Q: The target is a DUF982 domain-containing protein from Ensifer: MIYTELIWSTPLHINLPNGKEHTVSSVNEAFALVQDGWPRIDGEQYRQCCLTCRAALNGRAPAAVAREHFIAACLEAGAKLSALSPVPPRVTDGTAFSSQHK

The starting antibody Fv, numbered sequentially along each chain, is: VH: EVQLVESGAEVKKPGSSVKVSCKASGGTLDGYTISWVRQAPGQGLEWMGRIIPDVNYIRYAQKFQGRVTITADESTSTAYMELSSLRSEDTAVYYCARSEDDSMPHAMDYWGQGTTVTVSS VL: QSALTQPASVSGSLGQSVTISCTGTSSDVGGINYVSWYQQHPGKAPNLMIYDTNRASGVSNRFSGSKSGNTASLTISGLQAEDEADYYCSSELYNGEVVFGGGTKLTVL

Backbone model:
Amino acid sequence: MIYTELIWSTPLHINLPNGKEHTVSSVNEAFALVQDGWPRIDGEQYRQCCLTCRAALNGRAPAAVAREHFIAACLEAGAKLSALSPVPPRVTDGTAFSSQHK
Amino acid sequence: EVQLVESGAEVKKPGSSVKVSCKASGGTLDGYTISWVRQAPGQGLEWMGRIIPDVNYIRYAQKFQGRVTITADESTSTAYMELSSLRSEDTAVYYCARSEDDSMPHAMDYWGQGTTVTVSS
Amino acid sequence: QSALTQPASVSGSLGQSVTISCTGTSSDVGGINYVSWYQQHPGKAPNLMIYDTNRASGVSNRFSGSKSGNTASLTISGLQAEDEADYYCSSELYNGEVVFGGGTKLTVL
Repeated sequence: MIYTELIWSTPLHINLPNGKEHTVSSVNEAFALVQDGWPRIDGEQYRQCCLTCRAALNGRAPAAVAREHFIAACLEAGAKLSALSPVPPRVTDGTAFSSQHK
Repeated sequence: EVQLVESGAEVKKPGSSVKVSCKASGGTLDGYTISWVRQAPGQGLEWMGRIIPDVNYIRYAQKFQGRVTITADESTSTAYMELSSLRSEDTAVYYCARSEDDSMPHAMDYWGQGTTVTVSS
Repeated sequence: QSALTQPASVSGSLGQSVTISCTGTSSDVGGINYVSWYQQHPGKAPNLMIYDTNRASGVSNRFSGSKSGNTASLTISGLQAEDEADYYCSSELYNGEVVFGGGTKLTVL
């Protein structure tokens, strides 16, 4: 089996109930999170997320569908999806974008 | 009916390695997680790690990190566990076990017969 | 000590009931929200009895699992001689590792 990383164009920032934060950029990363120490593994959205992420990794479902199931699994587990994170200044091309603060 | 059949007993010297196989007879590894669990004589069960073969996802117990290698070959429906730098305290029965983690997370509903590994100095 | 604590032994008389506890004892345990129970007779591989609070296929209804707070329990009613075995609980830690309790030897008197 050869398996490729399925990157999402828009990453997710999540805060798990155990206090740990993650920026999740791919189906691969989402699958790793739900397979290793997920806060609630007795839920239906957890099960659907596992199935769909596995299907996407095997080329049988779109990465975007796996992303939506991962969001549902996060909500079921009580994770917080961060609406915005501060954007650090970009200095590599001579311009900087200010962090947005609330 | 799927059966997990493990390789035969082994006697090893300290410092060597052992590789145990676990073949899923009458079925496939698709949809299953294969865990490796050992039991020293007169002792309890000790989880060593797992593999999800169809996506090649592997997790090791921290205690064995750096000494254990778990692999699978889907074409032969066989999982493998290799333990290196053997010591006398690695003498144990080594089990493979399957779980269907999508519906019964980490519940190992079928076990191989066990492989006795004896490390003798 | 294991992150899951079980009594080292329990005993009960034929026909009675016995309960074996499994308690999460460290912050690394993700709570007792999916505990499996295994029975092991001497010289044999473990046999899955309970996953969460459900009986595994083919397991007698004399075996039941329950959970409350940070403790899971295996209850065996109508004790029979063949119930004499070692019993292990297992659960997943927050770091993704699976852990077994230290095991409980059940003696049927």

A: All structures and binding effects here are predicted rather than measured, and may be mistaken.

Q: What does VL E92R do?

A: The glutamate hydrogen-bonds to the backbone of target G37 and sits near the similarly charged D36. By the model, the variant is more likely to bind and becomes the parent, the design that further substitutions build on. Arginine bonds to the backbone of target V34 and Q35 and rests against I41. Relief of charge repulsion may contribute.

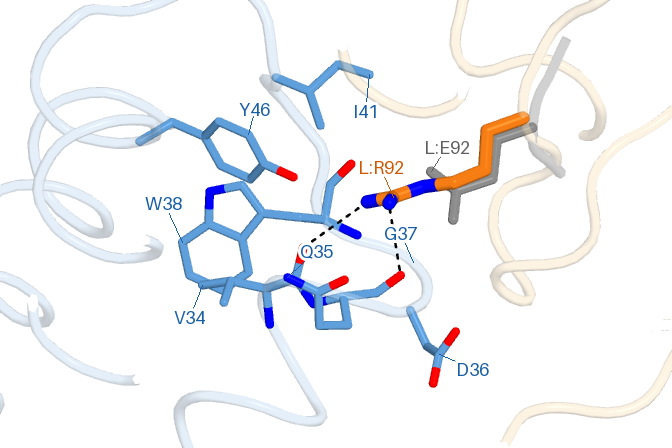
VL E92R, with the old side chain gray, the new one orange, and target residues including V34, Q35, D36 and I41 blue. Here and below, any dashes link polar atoms that lie close in one sampled model; the description keeps to bonds found in a majority of the models.

Q: And VH I52V with VL G31N?

A: VH I52 lies against target F31 and Q35, while VL G31 has no lasting contact. The predicted chance of binding hardly moves, so the parent stays. The shorter valine only grazes target F31, Q35 and R54, and the asparagine finds no steady partner, suggesting that close packing at VH 52 is dispensable.

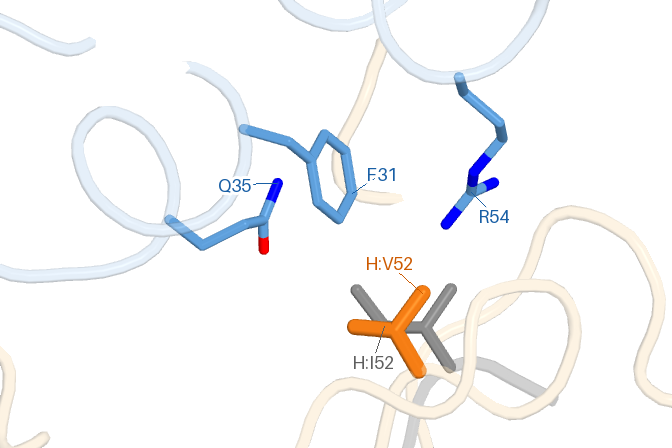
VH I52V beside target F31, Q35 and R54.

Q: What if VL G31N comes with VH D101I instead?

A: VH D101 only brushes target Q35, and VL G31 holds nothing steadily. The model finds this pair more likely to bind, and both carry forward. Isoleucine meets target R54, perhaps along its hydrocarbon stem, and asparagine hydrogen-bonds to the P39 backbone. The pose shifts, adding contacts with target Y46, D42 and N18 while VH R59 stops packing against target D36. Neither substitution can take sole credit.

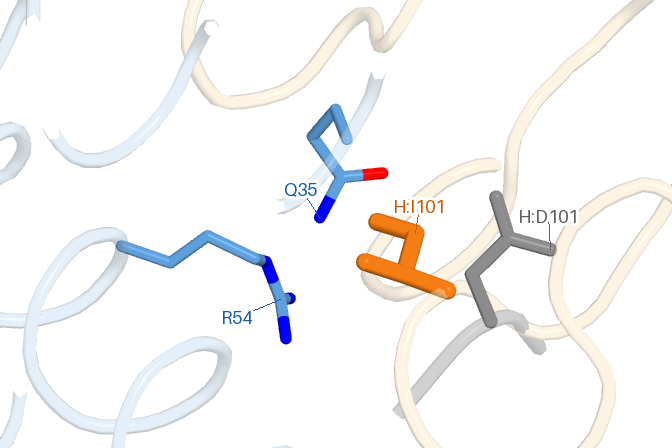
VH D101I with target Q35 and R54.

Q: How does VL R92K compare?

A: The arginine now touches target G37 and I41 and bonds to the W38 backbone. Binding is modelled as about equally likely, leaving the parent unchanged. Lysine bonds to the target Q35 backbone, while VH R50 loses its bond there and some packing elsewhere lapses. Arginine's particular contacts seem replaceable.

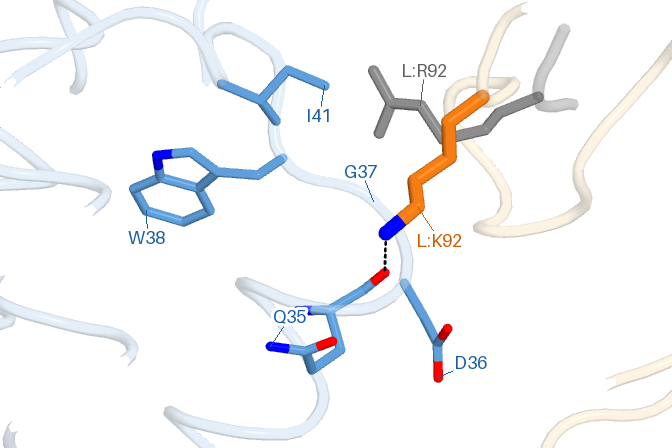
VL R92K near target Q35, G37, W38 and I41.

Q: What about VH R50Y/I101W?

A: VH R50 forms a salt bridge with target D36 and bonds to the Q35 backbone; VH I101 leans on target R54. This variant is far less likely to bind, by the model, and is dropped. No reliable pose emerges, so a lost salt bridge and aromatic crowding are only possible explanations.

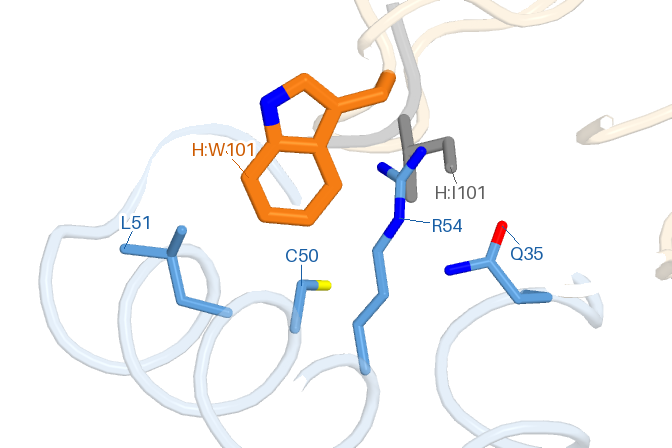
VH I101W among target Q35, C50, L51 and R54.

Q: And VL R92E, restoring the starting residue?

A: Arginine has its contacts with target G37, W38 and I41. With glutamate, predicted binding is more likely, giving a new parent. It touches target G37 and bonds to its backbone, despite nearby D36. VH I101 gains a backbone bond to target Q35 and contact with L51, though VH D102 loses its salt bridge to target R54. The preference at VL 92 has reversed, probably because the pose has since shifted.

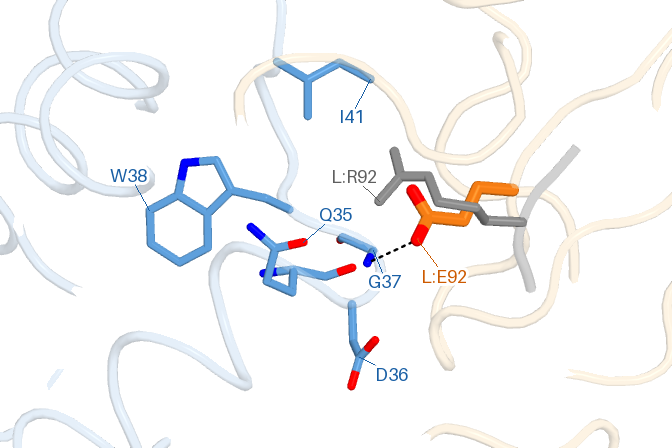
VL R92E beside target D36, G37, W38 and I41.

Q: What happens with VL E92S/G96K?

A: VL E92 holds target G37, and VL G96 skims target D36 and G37. The model makes binding far less likely, so neither is kept. Serine has no stable contact, lysine presses against target D36, and VH I101 and M104 lose contacts. The missing hydrogen bond, the loss of glycine's flexibility, or both could be responsible.

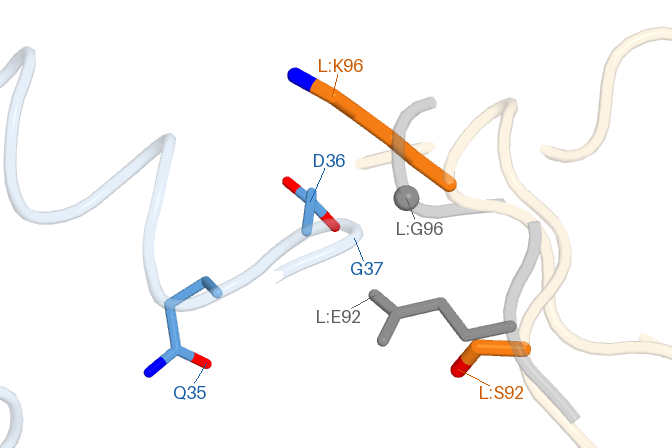
VL E92S/G96K with target Q35, D36 and G37.

Q: How does VL Y34A fare?

A: The tyrosine spans target R40, I41 and D42, hydrogen-bonding to D42. The variant is predicted to be less likely to bind, and tyrosine stays. Alanine reaches only target I41, apparently too small to cover this loop and lacking a hydroxyl for D42.

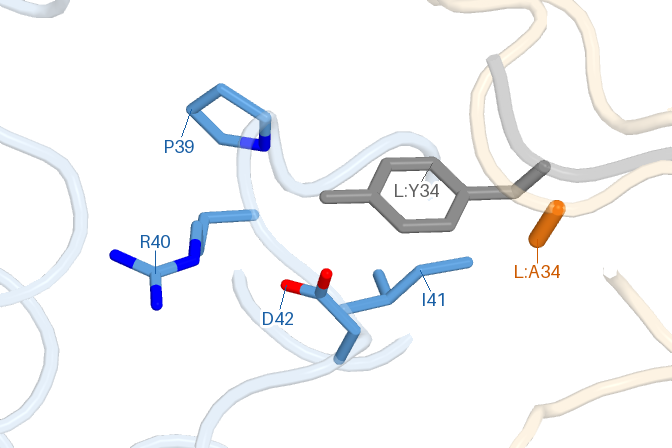
VL Y34A against target R40, I41 and D42.

Q: And VH Y57N?

A: This tyrosine lies across target F31, A32, Q35 and D36, with a hydrogen bond to D36. Binding becomes less likely in the model, so the parent stands. Asparagine retains only target F31, suggesting that a small polar group cannot replace the ring's reach.

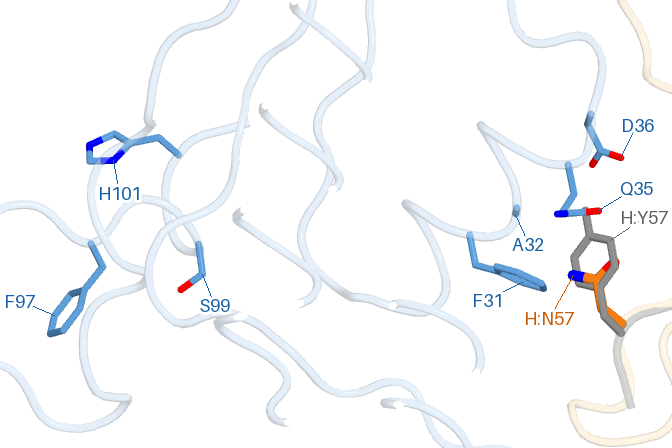
VH Y57N near target F31, A32, Q35 and D36.

Q: What does VH I52V do alone?

A: Isoleucine still rests on target F31 and Q35. In this parent, valine is more likely to bind by the model's estimate, and is adopted. It touches the same residues only lightly, so the contacts do not explain the gain.

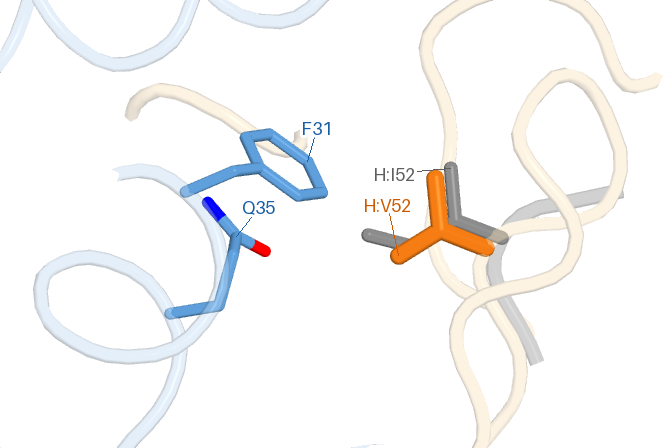
VH I52V with target F31 and Q35.

Q: What about VH R50K/Y57S?

A: Both old residues engage target Q35 and D36, and the tyrosine also covers F31 and A32. The pair lowers the predicted likelihood of binding and is set aside. Lysine preserves arginine's salt bridge and hydrogen bond, whereas serine keeps only target F31. That points toward the missing ring, although VH R50K is not tested alone.

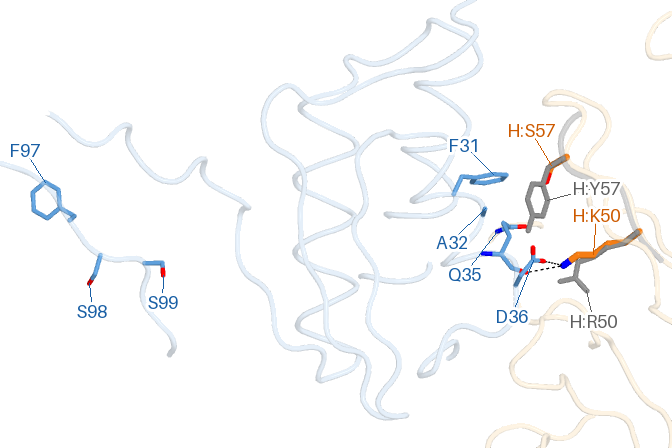
VH R50K/Y57S beside target F31, A32, Q35 and D36.

Q: And VL G96T?

A: The glycine makes glancing contact with target D36 and G37. Threonine leaves the Fv far less likely to bind in the model and is rejected. There is no dependable pose; a branched side chain may not fit, or the loop may need backbone angles that favor glycine.

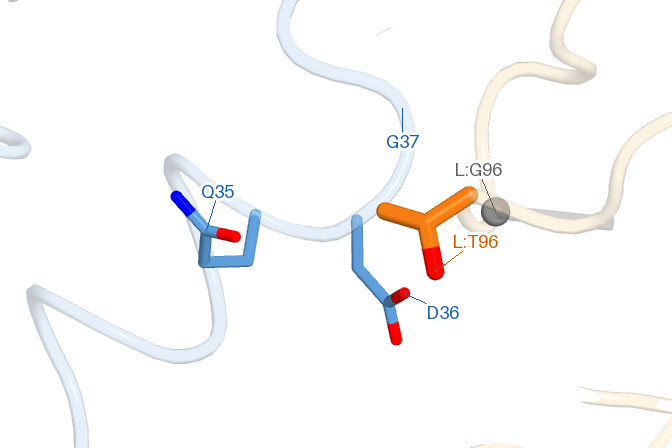
VL G96T overlaid on the parent's pose, near target Q35, D36 and G37.

Q: What comes of VL Y34I/G96N?

A: VL Y34 covers target R40 through D42, and VL G96 skirts target D36 and G37. Predicted binding is far less likely, and the parent remains. The model cannot place this variant with confidence. The result fits the other losses at both positions, without separating their effects.

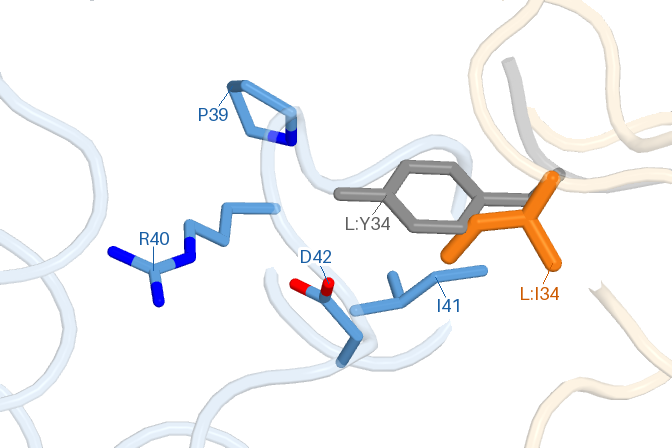
VL Y34I overlaid on the parent's pose, near target R40, I41 and D42.

Q: How about VH Y57L?

A: Tyrosine covers target F31, A32 and Q35 and bonds to D36. The model rates the leucine variant less likely to bind, so it is not kept. Leucine maintains the other contacts but misses target D36, suggesting that hydrophobic packing alone falls short here.

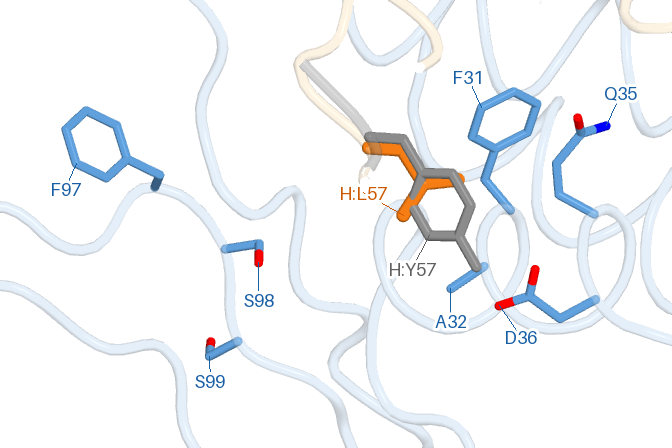
VH Y57L with target F31, A32, Q35 and D36.

Q: And VH V55G?

A: Valine nestles among target F31, R54 and L57. Without it, modelled binding is far less likely, so valine stays. No trustworthy pose results. Glycine plausibly leaves this largely nonpolar patch uncovered and loosens the antibody loop.

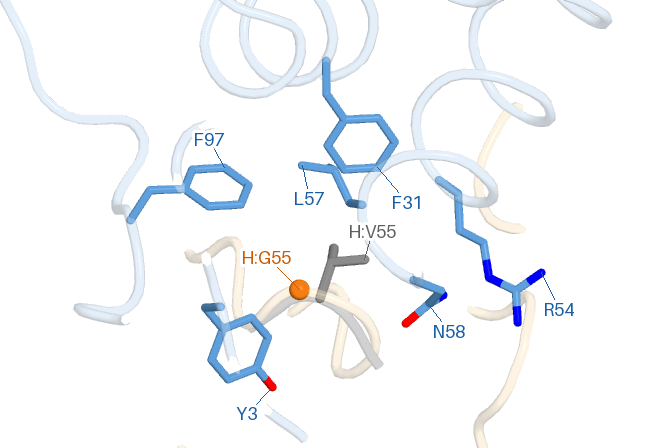
VH V55G overlaid on the parent's pose, among target F31, R54 and L57.

Q: What does VH G31E/M104Y do?

A: VH G31 grazes target R54, and VH M104 sits against target I41. This variant is more likely to bind, by the model, and becomes the parent. Tyrosine packs against target I41 and D42, and its backbone hydrogen-bonds to that of I41. VH D54 also gains a bond to target N58. The glutamate has no steady contact, but neither substitution is tested separately.

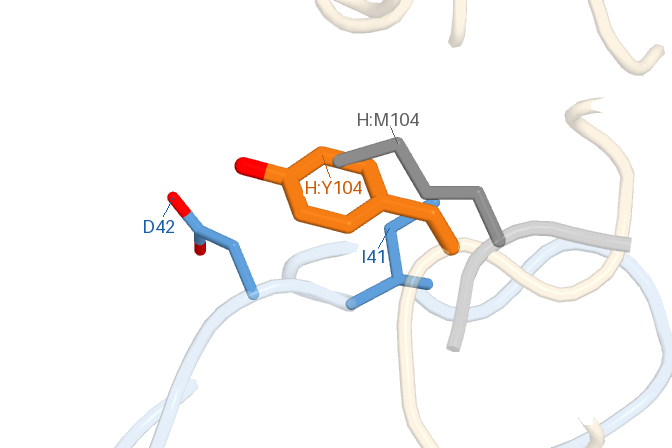
VH M104Y beside target I41 and D42.

Q: And VH Y104R?

A: Tyrosine has that backbone bond and packing at target I41 and D42. With arginine, the model finds binding about as likely, so the parent is retained. Arginine makes no persistent contact, and the contacts do not explain why this costs so little.

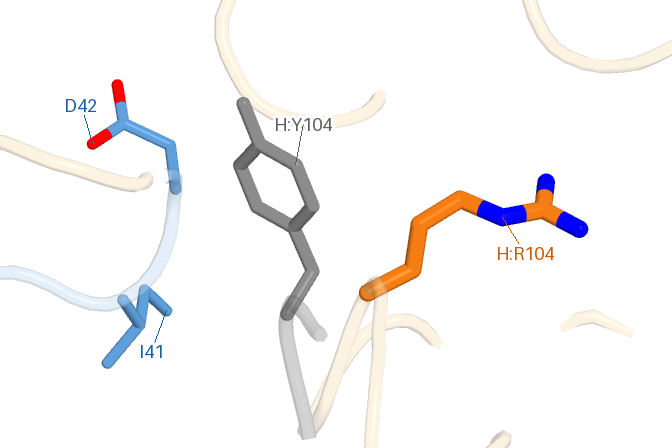
VH Y104R near target I41 and D42.

Q: Which variant ranks highest overall?

A: The one carrying VH G31E/I52V/D101I/M104Y and VL G31N, predicted to be far more likely to bind than the start: VH: EVQLVESGAEVKKPGSSVKVSCKASGGTLDEYTISWVRQAPGQGLEWMGRIVPDVNYIRYAQKFQGRVTITADESTSTAYMELSSLRSEDTAVYYCARSEIDSYPHAMDYWGQGTTVTVSS VL: QSALTQPASVSGSLGQSVTISCTGTSSDVGNINYVSWYQQHPGKAPNLMIYDTNRASGVSNRFSGSKSGNTASLTISGLQAEDEADYYCSSELYNGEVVFGGGTKLTVL

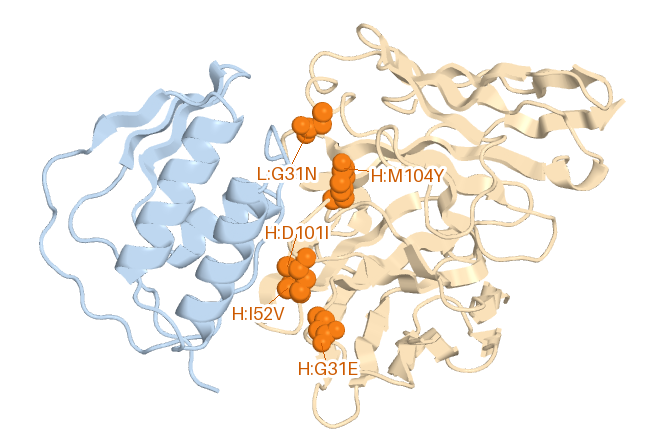
The final complex, with the target pale blue, the binder pale orange and side chains differing from the start as orange spheres.

Q: What does this target want from a binder?

A: The predictions favor tyrosines that both pack and hydrogen-bond: VH Y57 across target F31, A32, Q35 and D36, and VL Y34 along target R40 through D42. They favor nonpolar packing from VH V55 against target F31, R54 and L57, with VH I101 also meeting target R54. In the best model, VH R50 and R59 pair with target D36, and VH D54 and D102 with target R54, though no variant isolates those charges.

In the later pose, valine is preferred at VH 52 and glutamate at VL 92, both depending on context, while VH 104 accepts tyrosine or arginine. The predictions argue against shrinking VH Y57 or VL Y34, removing the VH V55 side chain, or putting aromatics at VH 50 and 101 together. They also favor keeping VL G96, since every variant replacing it ranks far lower.